Researcher: The target is the eCIS core domain-containing protein from Actinoplanes nipponensis.

Target sequence: MRTNRDVLDHGPGTPMTLENVQAIAGRMGIDLRDVDVVIITDPEEIRYLDHMDAGAYTPSELHGAQIRLGPASFADEESLAATIAHEHTHVRQQRDGEHLSRPLRELEDTAYASEGPALERLRDNQP

Starting minibinder sequence: KKKKKLFKQLAFFLGNLKFILKKIIEAEEEDEENKEELKKAKEAAKILIKITKEIMDKLMEEMDQ

The predicted pose of the binder on its target:
Amino acid sequence: MRTNRDVLDHGPGTPMTLENVQAIAGRMGIDLRDVDVVIITDPEEIRYLDHMDAGAYTPSELHGAQIRLGPASFADEESLAATIAHEHTHVRQQRDGEHLSRPLRELEDTAYASEGPALERLRDNQP
Amino acid sequence: KKKKKLFKQLAFFLGNLKFILKKIIEAEEEDEENKEELKKAKEAAKILIKITKEIMDKLMEEMDQ
Repeated sequence: MRTNRDVLDHGPGTPMTLENVQAIAGRMGIDLRDVDVVIITDPEEIRYLDHMDAGAYTPSELHGAQIRLGPASFADEESLAATIAHEHTHVRQQRDGEHLSRPLRELEDTAYASEGPALERLRDNQP
Repeated sequence: KKKKKLFKQLAFFLGNLKFILKKIIEAEEEDEENKEELKKAKEAAKILIKITKEIMDKLMEEMDQ
């Protein structure tokens, strides 16, 4: 919905901080302590993300070591929560080696399927 | 279609290079014994990042045509 450029220029709907990312993850029961979470601020990377219509990604070559979040992930609290759940699913898949043997579509379907239950946990654990 | 897939692969690769650069910088700060070798690795990573961005910029330009 909102682009990475739009969120950067006009302000996020939820704080663009690692503290907030970890707090939202915690409300969903997702442990990010062993994952390097990077909030992308490089203007060139933001342009590339918007070209791909992407708000985040989890580099497969790092085997679940890193999640990279663009500004669009911070459009609002539930967008961030869904994104964390989605990308953390890829972290698990990569650590289990699933990315080496399963079709990309199946991996994405599993990640999308994780979002609904995670959002329910978020709503049930309001601060 | 093929160019869009390549662009996404390059975006992933760029993220990987930035992660590697971060680790080299951290190691350079902590390892005086290998500092010169780490400095060379740091510069090589920066060059690869620059080249990757140049390729991505050109690819975006071609896809917009």

Modeller: All structures and outcomes here are computed predictions, not experimental measurements.

Researcher: The first step is p.Lys8Arg, in the binder's first helix, where lysine rests against target Met52. Would ordering it give me a better binder?

Modeller: Yes, a better one is predicted, and it becomes the template, the best design so far, on which edits are made. Arginine also rests against Met52, so the contacts leave the gain unexplained.

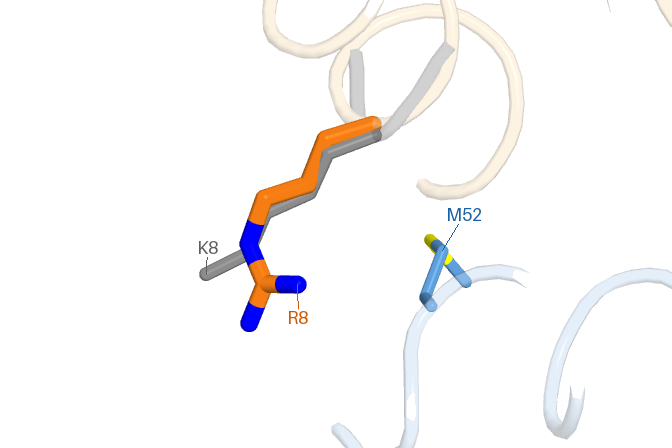
Binder edit p.Lys8Arg beside target Met52, with the old side chain gray, the new one orange and target residues blue. These views use one predicted model apiece and draw its polar contacts as dashes; the text goes by what most predictions agree on, which may be fewer bonds.

Researcher: In the second helix, binder Asp57 forms a salt bridge with target Arg47, touches and hydrogen-bonds to target Tyr48, and lies near the target's like-charged Glu44. Is p.Asp57Glu predicted to improve on the template?

Modeller: Yes, an improvement, so it is carried forward. Glutamate keeps the same partners, and its extra methylene may let the helices settle more comfortably. Elsewhere, binder Arg8 gains a hydrogen bond to the target's Met52 backbone, binder Gly15 a backbone hydrogen bond to target Gln66, and binder Phe19 a contact with target His63.

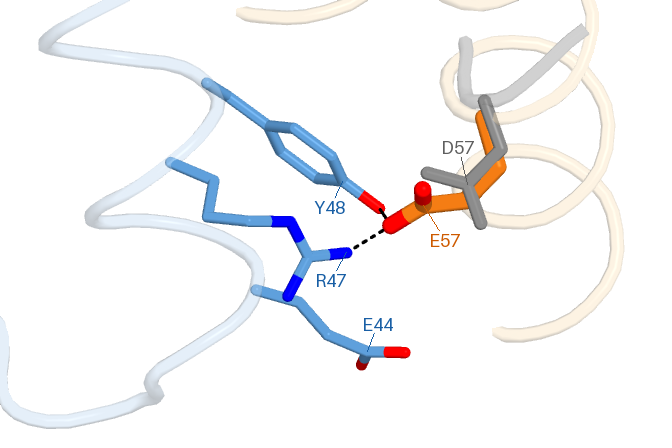
Edit p.Asp57Glu with target Glu44, Arg47 and Tyr48.

Researcher: Then p.Glu57Lys reverses the charge facing target Arg47. Is it likely to gain or lose affinity?

Modeller: Likely to lose a great deal. No reliable bound arrangement emerges. Lysine could in principle pair with target Glu44, but presumably repulsion from Arg47 and the missing salt bridge matter more.

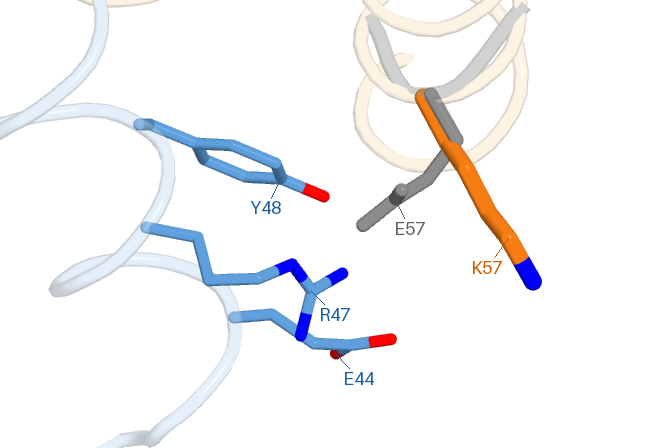
Edit p.Glu57Lys laid onto the template's pose, with target Glu44, Arg47 and Tyr48.

Researcher: Binder Arg8 lies against target Met52 and bonds to its backbone. Would p.Arg8Glu give me a better binder?

Modeller: No, a far worse one is predicted, and its placement is uncertain. Glutamate cannot donate that hydrogen bond, and its charge may be unwelcome so close to target Asp53.

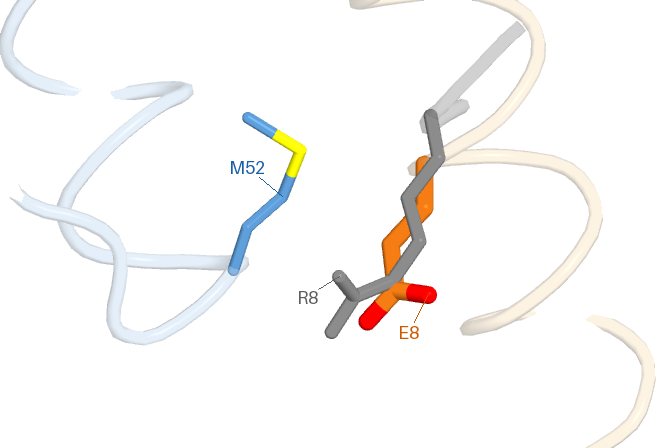
Edit p.Arg8Glu beside target Met52.

Researcher: Binder Met60, in the second helix, sits against target Tyr48 and His51. Is p.Met60Ala predicted to be an improvement?

Modeller: No, a large step backward. Alanine only grazes His51, and the binder shifts. Its Lys4 gains a salt bridge to target Asp53, but its Leu14 leaves target Glu45 and Tyr48. Methionine's bulk probably helps seat the binder against the target's rings.

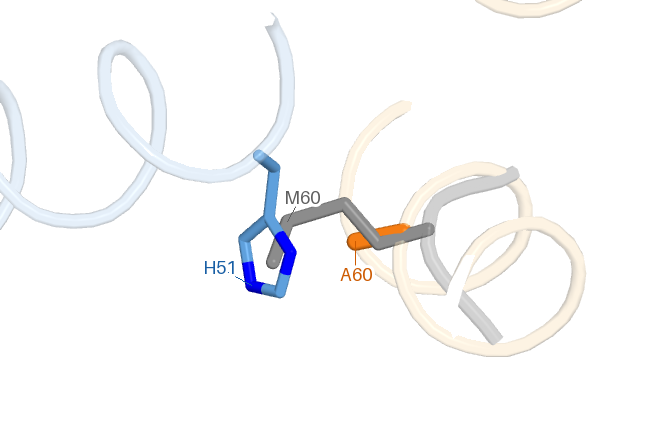
Edit p.Met60Ala beside target His51, with the old binder laid onto the new pose.

Researcher: In the first helix, binder Lys22 makes a salt bridge with target Asp36. Assess whether p.Lys22Glu is likely to gain or lose affinity.

Modeller: Likely to lose heavily, with no convincing fit to the target. The edit sets acid against acid, which probably turns an attraction into a repulsion.

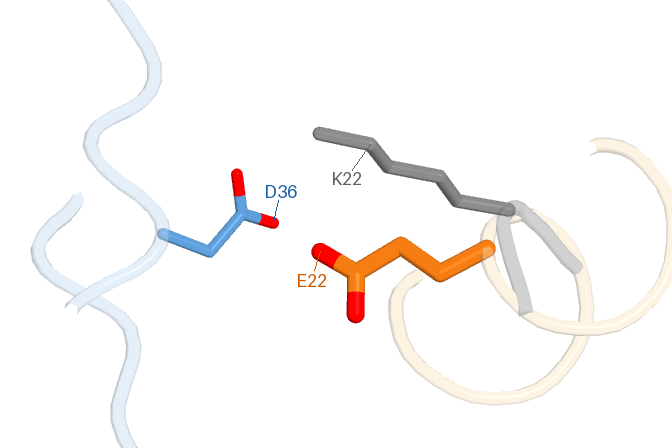
Edit p.Lys22Glu laid onto the template's pose, with target Asp36.

Researcher: A helical turn away, binder Lys18 pairs with target Asp42 and Glu45, though the target's positive Arg68 is close. Would p.Lys18Gln make a better binder?

Modeller: No, a much worse one by prediction, without a dependable binding geometry. Glutamine remains polar but carries no charge, suggesting that the salt bridges outweigh any relief from repulsion by Arg68.

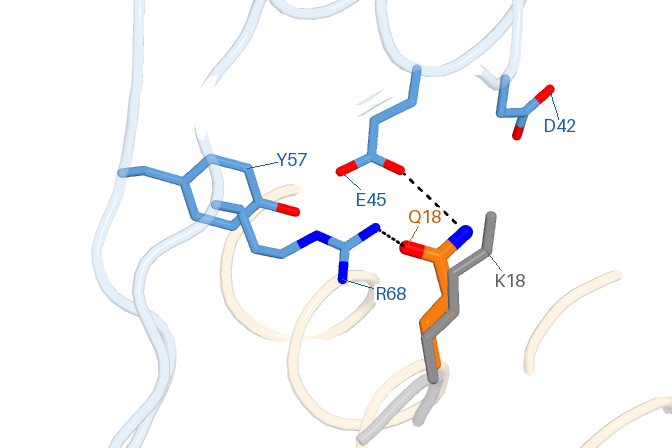
Edit p.Lys18Gln with target Asp42, Glu45, Tyr57 and Arg68.

Researcher: Binder Leu14, also in the first helix, presses against target Glu45 and Tyr48. Is p.Leu14Asp expected to improve on the template?

Modeller: No, a major setback, and the complex cannot be modelled with confidence. Aspartate probably takes away the nonpolar cover for Tyr48 while bringing a negative charge up to Glu45.

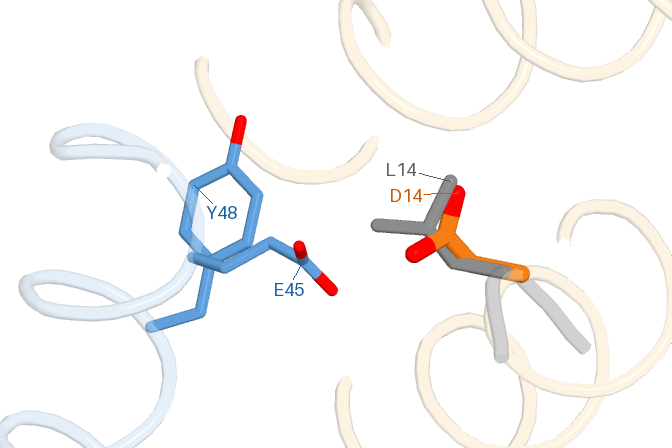
Edit p.Leu14Asp laid onto the template's pose, with target Glu45 and Tyr48.

Researcher: Back at binder Met60, against target Tyr48 and His51, does p.Met60Gln gain or lose affinity?

Modeller: It is likely to lose a lot, and no clear docking emerges. Glutamine is about as long as methionine but polar. Together with the alanine result, this suggests that the site needs both reach and hydrophobic character.

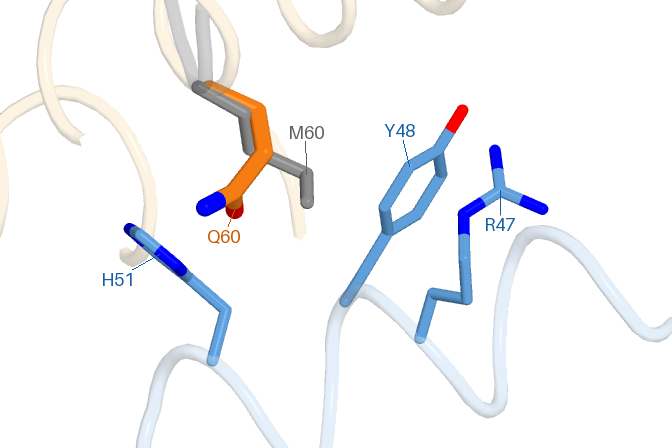
Edit p.Met60Gln laid onto the template's pose, with target Arg47, Tyr48 and His51.

Researcher: Binder Glu57 engages target Arg47 and Tyr48. Would ordering p.Glu57Tyr get me a better binder?

Modeller: No, the prediction is far worse, with the binder's position unresolved. Tyrosine can stack and hydrogen-bond, but cannot replace a salt bridge. Aspartate and glutamate both work here while lysine and tyrosine do not, so negative charge seems to be the requirement.

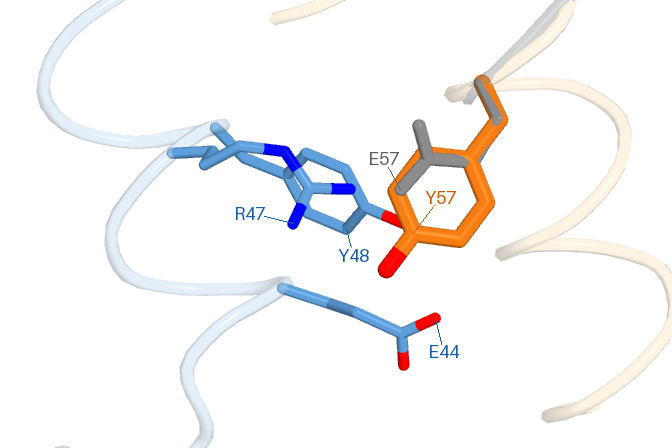
Edit p.Glu57Tyr laid onto the template's pose, with target Glu44, Arg47 and Tyr48.

Researcher: Binder Arg8 touches target Met52 as well as bonding to its backbone. Is the hydrophobic p.Arg8Leu predicted to be an improvement?

Modeller: No, a long step backward. Leucine meets target Tyr57 instead, and the binder moves, separating its Phe7 from target His51 and its Ala11 from Met52, though its Lys4 takes up the backbone bond. Position 8 appears to favor a long, positive hydrogen-bond donor.

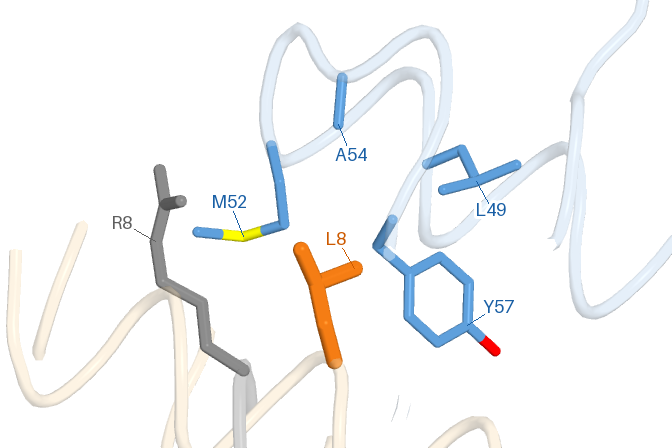
Edit p.Arg8Leu with target Leu49, Met52, Ala54 and Tyr57.

Researcher: With p.Lys18Val, a small nonpolar residue replaces the partner of target Asp42 and Glu45. Is affinity likely to rise or fall?

Modeller: Likely to fall sharply, with no trustworthy bound structure. Valine, like glutamine, cannot form salt bridges, which again points to a need for positive charge at this acidic patch.

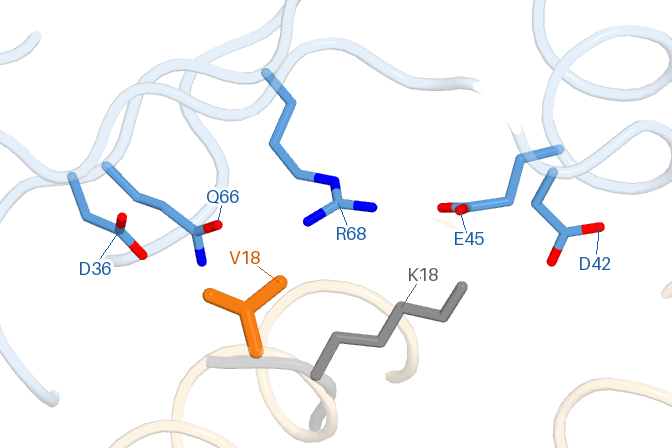
Edit p.Lys18Val laid onto the template's pose, with target Asp36, Asp42, Glu45, Gln66 and Arg68.

Researcher: Would p.Lys22Tyr, replacing the lysine paired with target Asp36, give me a better binder?

Modeller: No, a far worse one is expected, and where it would sit is unclear. Since a neutral ring fares badly as well as an acid, losing the positive charge may be enough to do the damage.

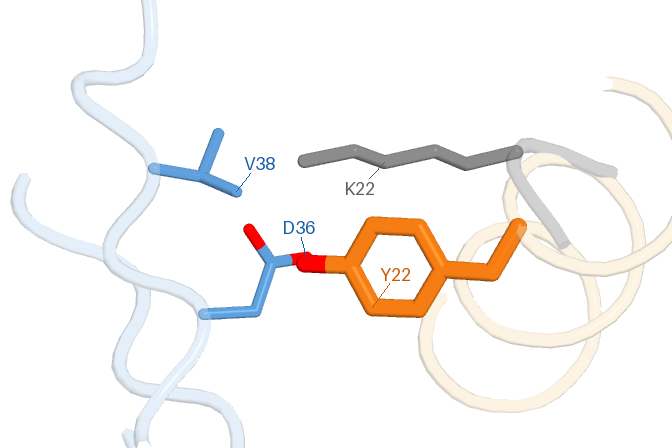
Edit p.Lys22Tyr laid onto the template's pose, with target Asp36 and Val38.

Researcher: In the second helix, binder Lys53 forms salt bridges with target Asp42 and Glu44 and a backbone hydrogen bond to target Tyr48. Is p.Lys53Arg predicted to improve on the template?

Modeller: No, it falls far behind and yields no credible complex. The charge is unchanged, so perhaps the broader guanidinium group fits poorly among those acids, but the contacts do not establish a cause.

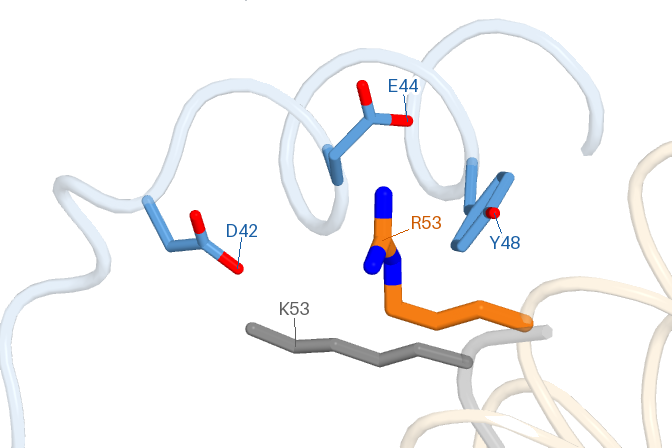
Edit p.Lys53Arg with target Asp42, Glu44 and Tyr48.

Researcher: Binder Ala11, in the first helix, nestles against target Met52 and has a backbone hydrogen bond to target Tyr57. Assess the affinity of p.Ala11Ser.

Modeller: Likely to drop substantially. Serine still touches Met52, but the Tyr57 bond disappears, as does the bond from binder Arg8 to the Met52 backbone. New contacts elsewhere do not compensate. A hydroxyl may be poorly accommodated against the nonpolar methionine.

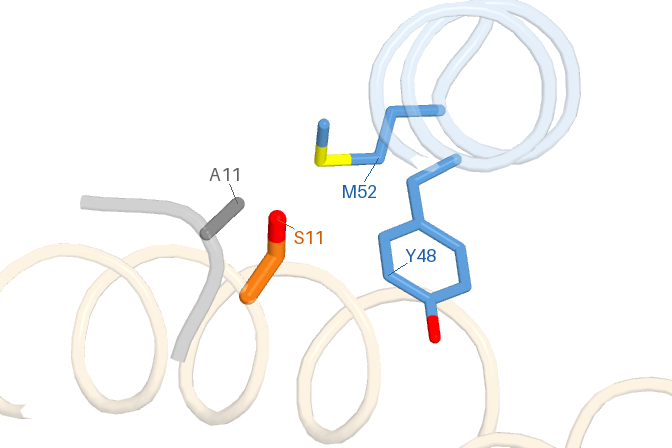
Edit p.Ala11Ser with target Tyr48 and Met52.

Researcher: One turn along, binder Gly15 has a backbone hydrogen bond to target Gln66. Would p.Gly15Val be a better binder?

Modeller: No, an equivalent one is predicted, so the template stays. Valine trades that bond for contact with target Tyr57. Binder Asn16 gains hydrogen bonds to target Ser60 and His63, while binder Arg8 and Ala11 lose theirs to the target. The gains and losses plausibly cancel.

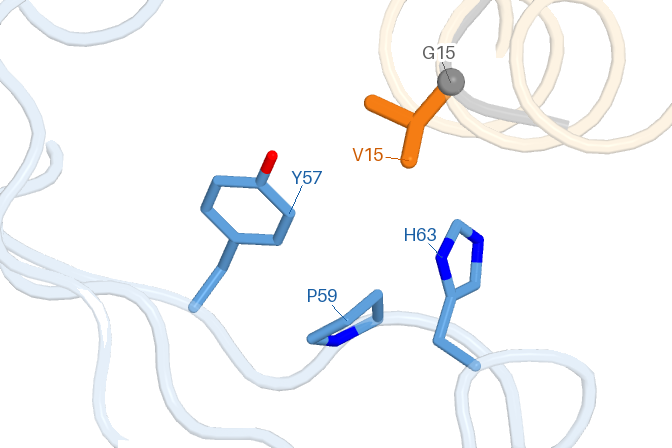
Edit p.Gly15Val with target Tyr57, Pro59 and His63, the old binder laid onto the new pose.

Researcher: Binder Met56, in the second helix, leans on target Tyr48. Is p.Met56Leu predicted to be an improvement?

Modeller: No, a large step backward. Leucine still reaches Tyr48, but binder Arg8 and Ala11 lose their hydrogen bonds to the target, and binder Phe12 leaves target Pro59. The branched side chain may pack differently enough to disturb the neighboring helix.

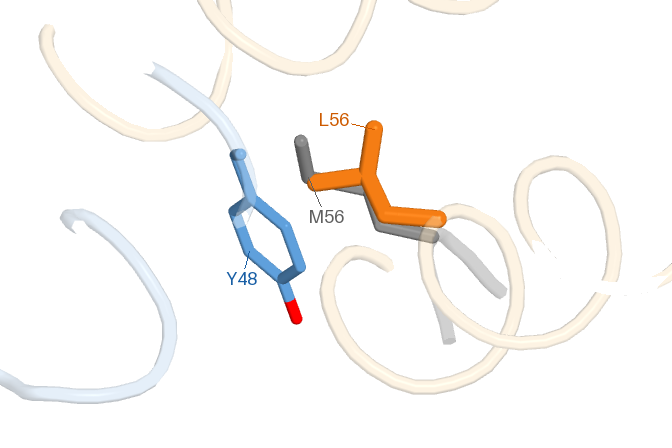
Edit p.Met56Leu beside target Tyr48.

Researcher: That Phe12, in the binder's first helix, lies against target Tyr57 and Pro59. Is p.Phe12Ile likely to gain or lose affinity?

Modeller: Likely to lose affinity. Isoleucine finds no lasting contact with the target, and the binder changes position. A flat aromatic ring probably suits the tyrosine and proline of this loop better than a shorter, branched chain does.

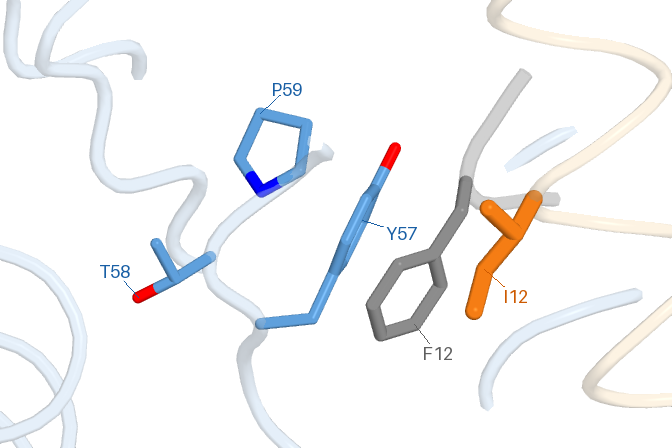
Edit p.Phe12Ile with target Tyr57, Thr58 and Pro59.

Researcher: On the same helix, binder Asn16 hydrogen-bonds to the backbone of target Ser60. Would ordering p.Asn16Asp give me a better binder?

Modeller: Yes, a better one is predicted, and it becomes the template. Aspartate hydrogen-bonds to target Ser60 and His63 and touches target Leu62. Binder Lys4 and Lys18 gain salt bridges to target Asp53 and Glu44 respectively, although binder Ala11 and Gly15 lose their backbone bonds to the target. The carboxylate is probably a better acceptor for the serine and histidine.

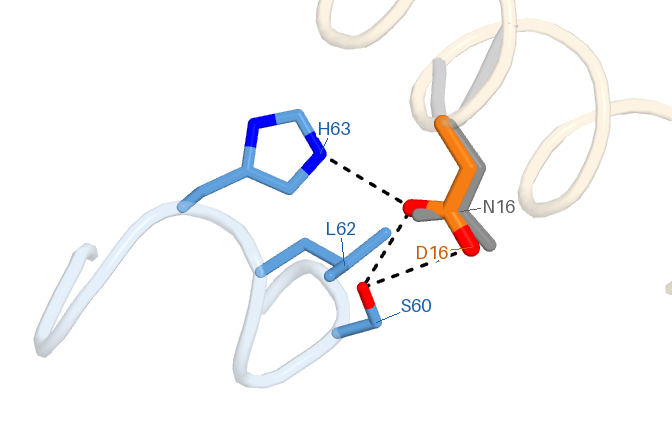
Edit p.Asn16Asp with target Ser60, Leu62 and His63, the old binder laid onto the new pose.

Researcher: Which design comes out best overall?

Modeller: The one carrying p.Lys8Arg + p.Asn16Asp + p.Asp57Glu. It is predicted to be far better than the start, with a confidently modelled interface.

Final sequence: KKKKKLFRQLAFFLGDLKFILKKIIEAEEEDEENKEELKKAKEAAKILIKITKEIMEKLMEEMDQ

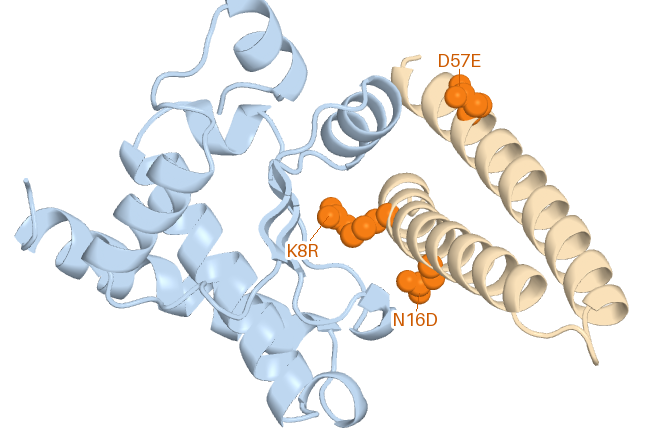
The whole final complex, with the target pale blue, the binder pale orange and side chains that differ from the start as orange spheres.

Researcher: What does this target want from a binder?

Modeller: The predictions favor nonpolar cover for the target helix bearing Tyr48, His51 and Met52, supplied by binder Phe7, Ala11, Leu14, Met56, Met60 and Met63. Shape seems to matter, with methionine preferred at 56 and 60 and alanine at 11. Alongside, the aromatic binder Phe12 meets target Tyr57 and Pro59, and binder Phe19 and Ile20 meet target Leu62.

Around that core, they favor binder arginine at 8 beside target Met52, aspartate at 16 for target Ser60 and His63, glutamate at 57 for target Arg47, and lysines at 18 and 53 for the acidic patch around target Glu44. Lysine is also preferred at binder position 22, though its bridge to target Asp36 is absent from the final model.

On the binder, they argue against polar residues at 11, 14 and 60, and against removing or reversing the charge at 8, 18, 22 or 57. Valine is tolerated at 15, but even the conservative p.Lys53Arg and p.Met56Leu carry a heavy predicted cost.